Side-chain swaps in an antibody Fv designed against an ArsR/SmtB family regulator

The target, a metalloregulator ArsR/SmtB family transcription factor from Hyphomicrobiales: MQMIFEALSSPVRRKILAYVAHHEMNAGDIAARFDMSKPSISQHLQLLEHAGLVASEKRGKFVYYKQVPDTLASTLTGFVQDVCPIGGPIRRESAELARKAKAGEADKPAE

The starting Fv: VH: QVQLVETGGGLVQPGGSLRLSCEASEITFSNHPLTWVRQAPGKGLEWVSLIFPDGLARLSDSLKGRFTVSRDNSKNTMNLEMNSLRAGDTAVYYCARGISLSGSYLDVWGQGTTVTVSS VL: AIQLTQSPSSLSASVGDRVTITCQATHDVEHDVNWYQQKPGKAPKLLIYDADDLHTGVPSRFSGSGFGTTFTFTISSLQPEDIATYFCHQYYYKDPIFGPGTKVEIK

Co-folded model of the target and the binder:
Amino acid sequence: MQMIFEALSSPVRRKILAYVAHHEMNAGDIAARFDMSKPSISQHLQLLEHAGLVASEKRGKFVYYKQVPDTLASTLTGFVQDVCPIGGPIRRESAELARKAKAGEADKPAE
Amino acid sequence: QVQLVETGGGLVQPGGSLRLSCEASEITFSNHPLTWVRQAPGKGLEWVSLIFPDGLARLSDSLKGRFTVSRDNSKNTMNLEMNSLRAGDTAVYYCARGISLSGSYLDVWGQGTTVTVSS
Amino acid sequence: AIQLTQSPSSLSASVGDRVTITCQATHDVEHDVNWYQQKPGKAPKLLIYDADDLHTGVPSRFSGSGFGTTFTFTISSLQPEDIATYFCHQYYYKDPIFGPGTKVEIK
């Protein structure tokens, strides 16, 4: 999860993800859409691949990249479920502690 | 068969403006990168601009600020707006269609339109 | 900025001769070189893409090779209709450029 959030911190990498969301592209195809060199785009693609957000495949002379299905959605959904007040396990523990405090229980068993 | 036709060339004075148009008869034009390439008399080929299907444009660094490229996918057209024209802009201007997502393979070319900048 | 040179700048050869043109890049461009033919008074025509791939409908006497910084274009048996200027073209960097061209004539 840390690596995915670090990968998403770059506007360039977020735009790359949009370009390869529905269609694979090689590094040259992607670089043509940025004011950047092919080697610079390849560095961003390596970071995205290490984070599991894109996959690569060599076809002939070129390496093609596409977004890994569901990785982004599952990671972000899991994060929201863990920290959103609506109903994650951590939030349930927090609510339980608040319920005990409201009921006037001032101490807890030492364990 | 894809045919590209450039129009809008002509004689213009230095400092003047022209609008070139490229029209295609082929519907796949809307899914291709499109390019302007120019050739001064007796000289080689010079890349001018590239425009992607979504409207993202790239221009040669030396022409930024004077030239603008646009496209209308519904009309199967690309345009080149040329401002502050100089003698060095005298050339035949070709439009070309790219067949790769990067526009790197120019597979269909028009016959060109001549722009002459002289006083 | 990347620069392309072509060698020779012009040549004359007889019908049936083997003709070789070299394109030199100042920076590594991998396979990202095309070759275009321009006959007098005509628009350019794509012959070779990705260094060595023949475009559809191009005669087999045309070929290309190379990787990195040095690229070669060959006409195995020159024909009268091959009188033209030949341009290499790199598309590795963001601003694609053409080589200066090689003019091929018949003796």
């Amino acid at each position: 999860m840390q690596m995915i959030f670090e990968a998403l911190s770059s506007p360039v990498r977020r735009k790359i993800l949009a370009y390869v969301a529905h269609h694979e592209m090689n590094a040259g195809d992607i670089a043509a859409r940025f004011d950047m060199s092919k080697p610079s785009i390849s560095q961003h693609l390596q970071l995205l691949e290490h984070a599991g957000l894109v996959a690569s495949e060599k076809r002939g002379k070129f390496v093609y990249y596409k977004q890994v299905p569901d990785t982004l959605a599952s990671t972000l959904t899991g994060f929201v479920q863990d920290v959103c007040p609506i109903g994650g396990p951590i939030r349930r523990e927090s609510a339980e502690l608040a319920r005990k405090a409201k009921a006037g229980e001032a101490d807890k068993p030492a364990e | 068969q894809v045919q590209l036709v450039e129009t809008g060339g002509g004689l213009v004075q230095p400092g003047g403006s022209l609008r070139l148009s490229c029209e295609a008869s082929e519907i796949t034009f809307s899914n291709h990168p499109l390019t302007w390439v120019r050739q001064a008399p007796g000289k080689g080929l010079e890349w001018v601009s590239l425009i992607f299907p979504d409207g993202l444009a790239r221009l040669s660094d030396s022409l930024k600020g004077r030239f603008t490229v646009s496209r209308d996918n519904s009309k199967n057209t690309m345009n080149l707006e040329m401002n502050s024209l100089r003698a060095g802009d005298t050339a035949v201007y070709y439009c070309a269609r790219g067949i790769s997502l990067s526009g790197s393979y120019l597979d269909v070319w028009g016959q060109g339109t001549t722009v002459t900048v002289s006083s | 900025a990347i620069q392309l040179t072509q060698s020779p700048s012009s040549l004359s050869a007889s019908v049936g001769d083997r003709v070789t043109i070299t394109c030199q890049a100042t920076h590594d461009v991998e396979h990202d070189v095309n070759w275009y033919q321009q006959k007098p008074g005509k628009a350019p025509k794509l012959l070779i893409y990705d260094a060595d791939d023949l475009h559809t409908g191009v005669p087999s006497r045309f070929s290309g090779s190379g990787f990195g910084t040095t690229f070669t274009f060959t006409i195995s048996s020159l024909q009268p209709e091959d009188i033209a200027t030949y341009f290499c073209h790199q598309y590795y960097y963001k601003d694609p450029i053409f080589g200066p061209g090689t003019k091929v004539e018949i003796k």

The site comprised helical residues Y19, G28, D29, A32, R33, K38 and P39, loop residues E24, M25, F34, D35, S37 and K61, and strand residue F62. VH lay mainly against the stretch from M25 to F34, while VL faced D35, K38, P39, K61 and F62. Antibody residues carry a VH or VL label and are numbered sequentially along each chain.

All structures and changes in binding described here were computed, and none was checked by experiment. Each mutant was built on and compared with the current lead, initially the starting Fv.

Mutant 1. VH F52I replaced a CDR-H2 ring that rested against target A32 and R33. Predicted binding was much weaker. The mutant could not be placed reliably on the target. Isoleucine kept the hydrophobic character, but probably could not reproduce the flat surface that phenylalanine offered to the alanine methyl and the arginine's long side chain.

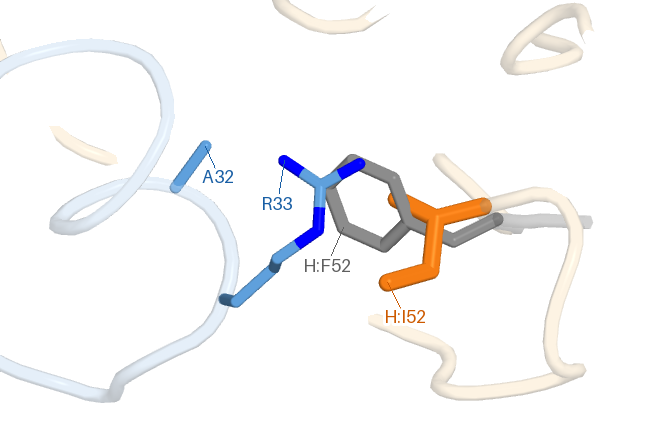
VH F52I overlaid on the lead's pose near target A32 and R33, with the old side chain gray, the new one orange and target residues blue. Throughout, dashed lines are the polar contacts of just the one model drawn; a bond that most other predictions lack is treated as absent in the text.

Mutant 2. VH L101I altered a CDR-H3 leucine that contacted target M25 and D29 and hydrogen-bonded through its backbone to target R33. This was a poorer predicted binder, and its pose was uncertain. Isoleucine branches closer to the backbone than leucine, which may have disturbed both the packing and the loop geometry behind that bond.

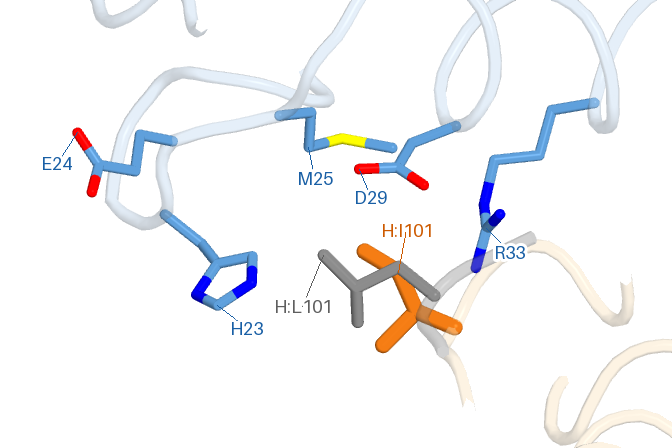
VH L101I with target H23, E24, M25, D29 and R33.

Mutant 3. VH S102G removed the side chain of a CDR-H3 residue whose backbone hydrogen-bonded to target D29. The swap was predicted to be neutral, and the lead was unchanged. Glycine preserved the bond, and VH R58 gained one to the backbone of target F34. The serine side chain apparently contributed little.

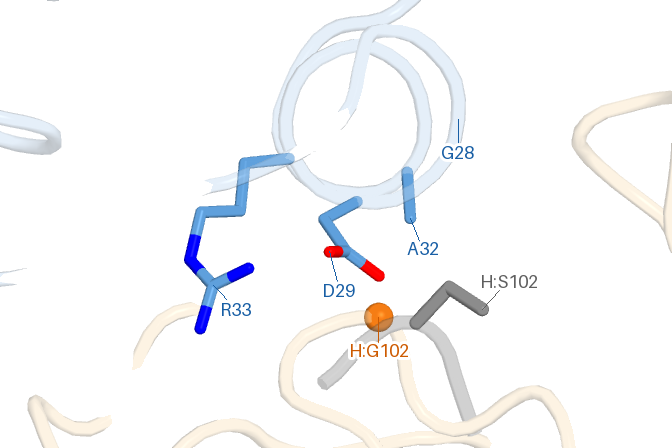
VH S102G with target G28, D29, A32 and R33.

Mutant 4. VH D54R reversed the charge of a CDR-H2 residue that only grazed target Y19. The Fv was predicted to bind far worse, with no dependable pose. So faint a contact did not explain the loss, although a long cation may have been unwelcome in a loop facing target R33.

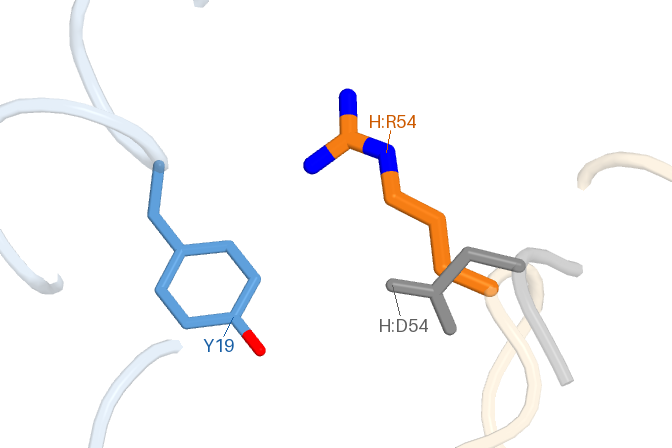
VH D54R overlaid on the lead's pose beside target Y19.

Mutant 5. VH R58Y/VH L101Y/VL D50Q changed three CDRs at once. VH R58 had hydrogen-bonded to the backbone of target R33 and leaned on target F34, while VH L101 had touched target M25, D29 and R33. VL D50 had met target F62 and bonded through its backbone to target K61. The combination was predicted to be strongly deleterious. No clear binding mode emerged, and the blame could not be divided among the swaps.

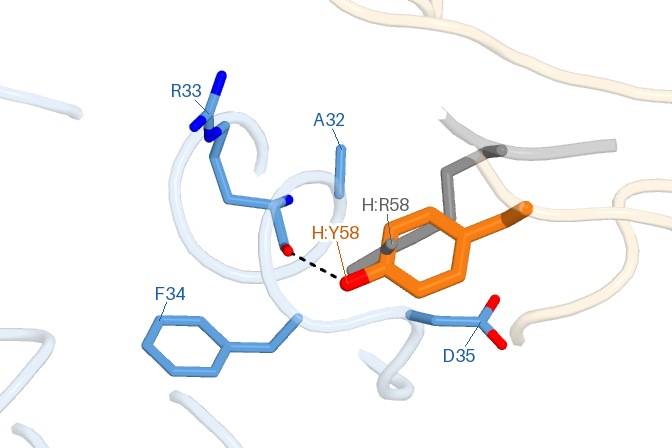
VH R58Y with target A32, R33, F34 and D35.

Mutant 6. VL D32N exchanged an acid for an amide in CDR-L1, where the aspartate formed a salt bridge with target K38. Predicted binding was weaker. The asparagine merely brushed target K38 and F62, and VL D95 now lay near the like-charged target D35. Because the two side chains are nearly the same shape, the missing charge was the likely cause.

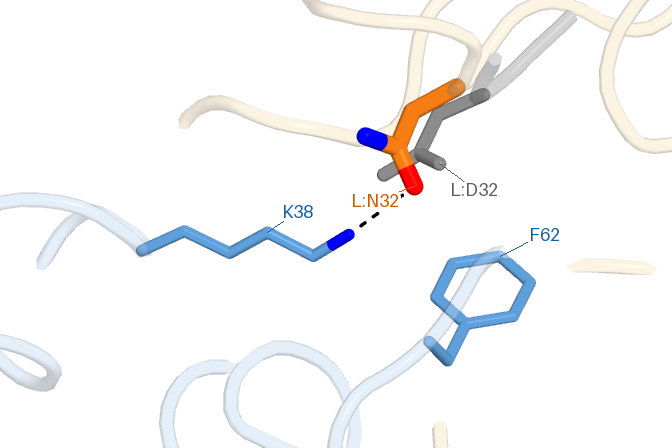
VL D32N with target K38 and F62.

Mutant 7. VH L101W/VL D50E/VL Y92Q enlarged the leucine beside target M25 and D29, lengthened the acid beside target K61 and F62, and removed a CDR-L3 ring lying on target K38 and P39. The result was a poorer predicted binder whose position remained unresolved. Crowding by tryptophan was plausible, but none of these swaps was tested alone.

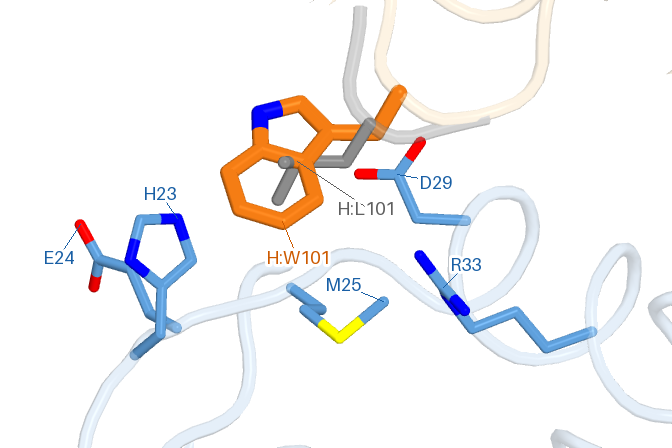
VH L101W with target H23, E24, M25, D29 and R33.

Mutant 8. VH F52S/VH L56E/VH R58W rebuilt the CDR-H2 surface, where the phenylalanine had covered target A32 and R33, the leucine had touched target R33, and the arginine had engaged target R33 and F34. Predicted binding was far weaker, and no trustworthy pose was found. Glutamate might have paired with target R33, but any such benefit was presumably outweighed by the combined loss of packing and hydrogen bonding.

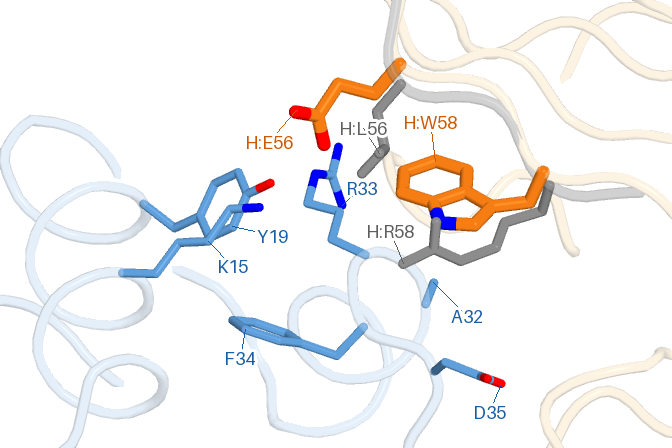
VH R58W and VH L56E overlaid on the lead's pose, with target K15, Y19, A32, R33, F34 and D35.

Mutant 9. VH S102N put an amide where serine had bonded to target D29 through its backbone. This mutant was predicted to bind better and became the current lead. The asparagine hydrogen-bonded to target D29 with its side chain. An amide is a good donor to a carboxylate, and its longer reach probably allowed a contact that serine had not made and glycine could not.

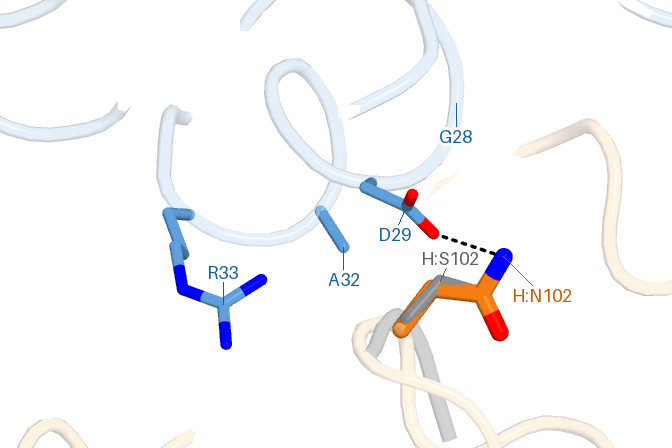
VH S102N with target G28, D29, A32 and R33.

Mutant 10. VL D53R reversed the charge of a CDR-L2 aspartate that was salt-bridged to target K61. The swap was predicted to be deleterious. Arginine placed a positive charge near the lysine, likely turning attraction into repulsion. A new contact between VL H31 and target F62 did not make up for it.

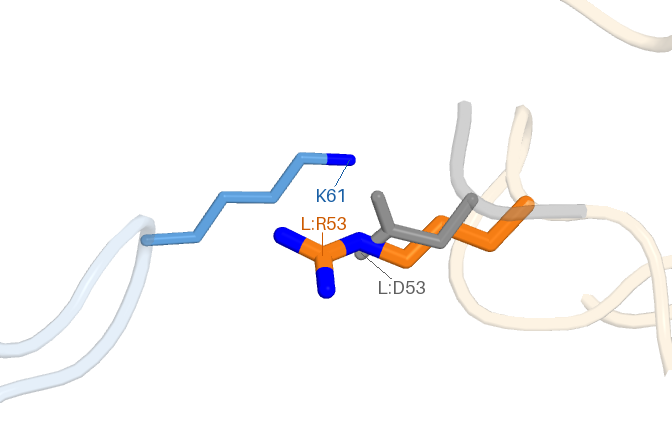
VL D53R with target K61.

Mutant 11. VH S104F/VL H31F/VL Y92S introduced two rings and removed another. In the current lead, VH S104 had no consistent contact, VL H31 lay against target K61, and VL Y92 lay against target K38. Predicted binding was stronger, and all three swaps were carried forward. VH F104 reached target A32, VL F31 covered target K61 and F62, and VL S92 formed a backbone-to-backbone hydrogen bond with target K38. Elsewhere, VL Y93 settled on target S37, VH R58 contacted target F34, and framework VH K64 paired with target D35. Extra nonpolar packing and a closer approach of CDR-L3 may both have helped, but no single swap could be credited.

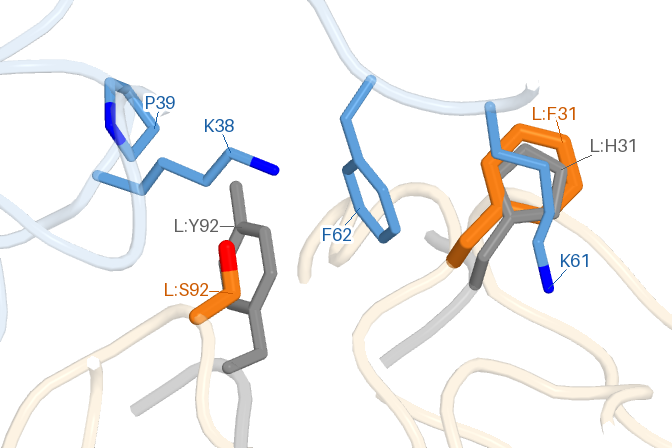
VL H31F and VL Y92S with target K38, P39, K61 and F62.

Mutant 12. VH F52W enlarged the ring that sat on target A32 and R33. This Fv was a much poorer predicted binder and lacked a convincing pose. Taken with the isoleucine result, that suggested a close steric fit to phenylalanine, with neither hydrophobicity nor aromaticity sufficient in itself.

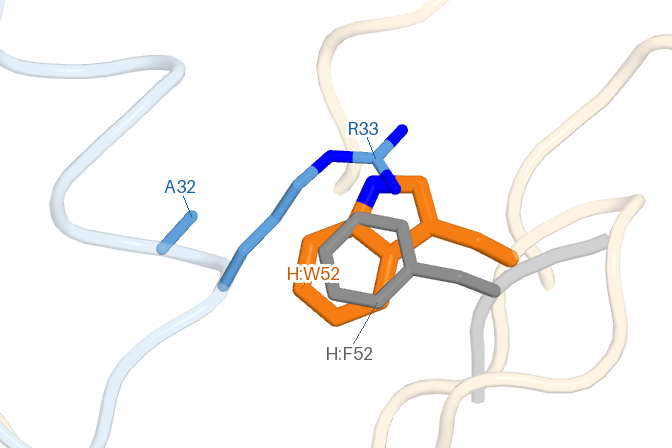
VH F52W with target A32 and R33.

Mutant 13. VH R58F replaced an arginine that by now formed a salt bridge with target D35, besides bonding to the backbone of target R33 and touching target F34. The mutant was predicted to bind much worse. The ring lay against all three residues but made neither polar interaction. VH L101 also lost its backbone bond to target R33, which gained a salt bridge with VH D54. Packing apparently could not replace arginine's charge and hydrogen-bond donors, a reading consistent with the combinations that put tyrosine or tryptophan here.

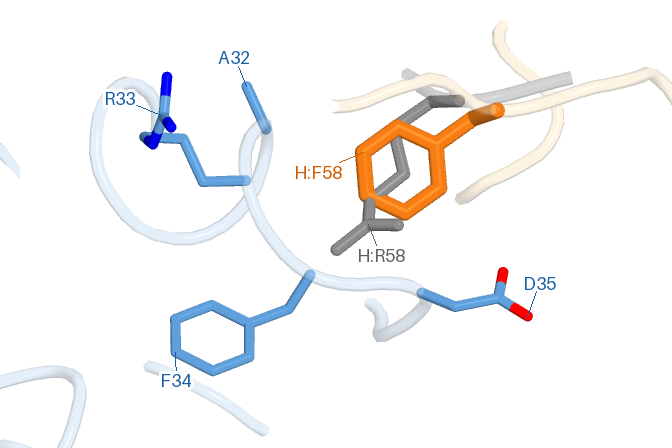
VH R58F with target A32, R33, F34 and D35.

Mutant 14. VH Y105I changed a CDR-H3 residue that had no persistent contact with the target. The swap was predicted to be beneficial, and this mutant became the current lead. Isoleucine made no lasting contact either, so the interface offered no explanation. An indirect effect on the loop's shape was possible.

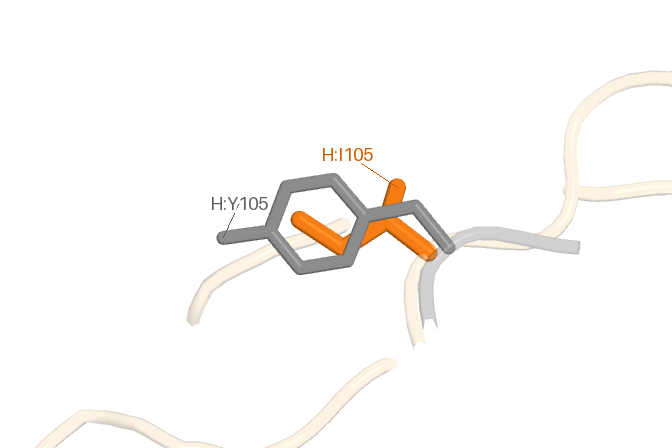
VH Y105I, with no target residue near enough to be drawn.

Mutant 15. VH N102A removed the amide from a residue that now bonded to target D29 through both side chain and backbone. Predicted binding was weaker. Alanine retained only the backbone bond, as serine and glycine had, supporting the inference that the amide was the source of asparagine's advantage.

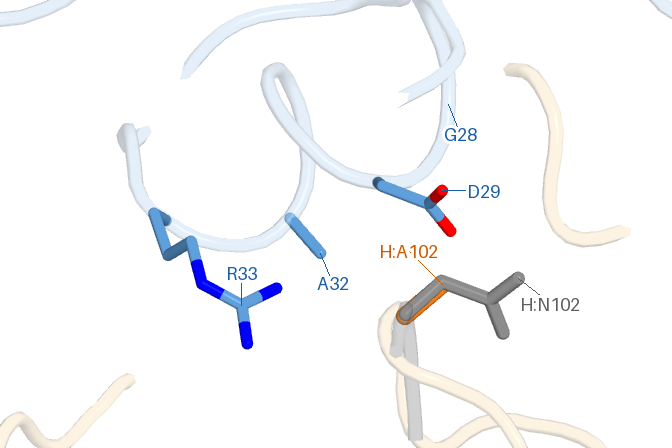
VH N102A with target G28, D29, A32 and R33.

The best design overall was mutant 14, which carried VH S102N/S104F/Y105I and VL H31F/Y92S. It was predicted to bind far better than the starting Fv, although its modelled interface was only moderately certain, and the contact between VH F104 and target A32 was not evident in it.

The final Fv: VH: QVQLVETGGGLVQPGGSLRLSCEASEITFSNHPLTWVRQAPGKGLEWVSLIFPDGLARLSDSLKGRFTVSRDNSKNTMNLEMNSLRAGDTAVYYCARGISLNGFILDVWGQGTTVTVSS VL: AIQLTQSPSSLSASVGDRVTITCQATHDVEFDVNWYQQKPGKAPKLLIYDADDLHTGVPSRFSGSGFGTTFTFTISSLQPEDIATYFCHQYSYKDPIFGPGTKVEIK

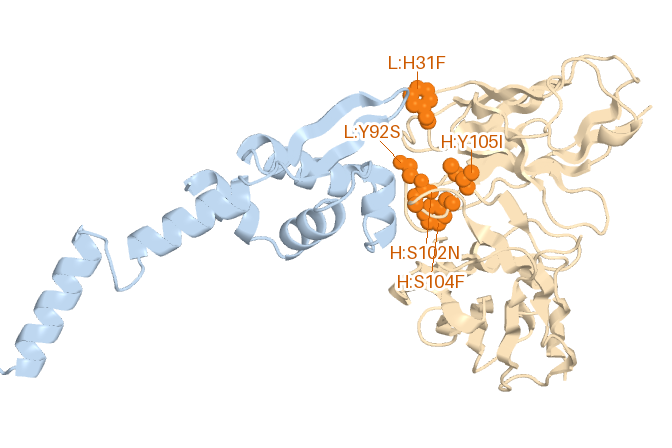
The final complex, with the target pale blue, the Fv pale orange and side chains that differ from the start shown as orange spheres.

Against this target, the predictions favored closely fitted packing and polar partners around target D29 to D35. That meant phenylalanine at VH 52 over target A32 and R33, leucine at VH 101, an amide at VH 102 for target D29, and arginine at VH 58 for the target R33 backbone and D35. On the VL side they favored acids facing the target's lysines, with VL D32 at K38 and VL D53 at K61, supported in the model by VL E30 and VL D52. VH F104, VL F31 and VL S92 were favored only as a set, and VH I105 for no visible reason. The predictions argued against reshaping VH F52 or VH L101, replacing VH R58 with a ring, neutralizing VL D32, and putting arginine at VH 54 or VL 53.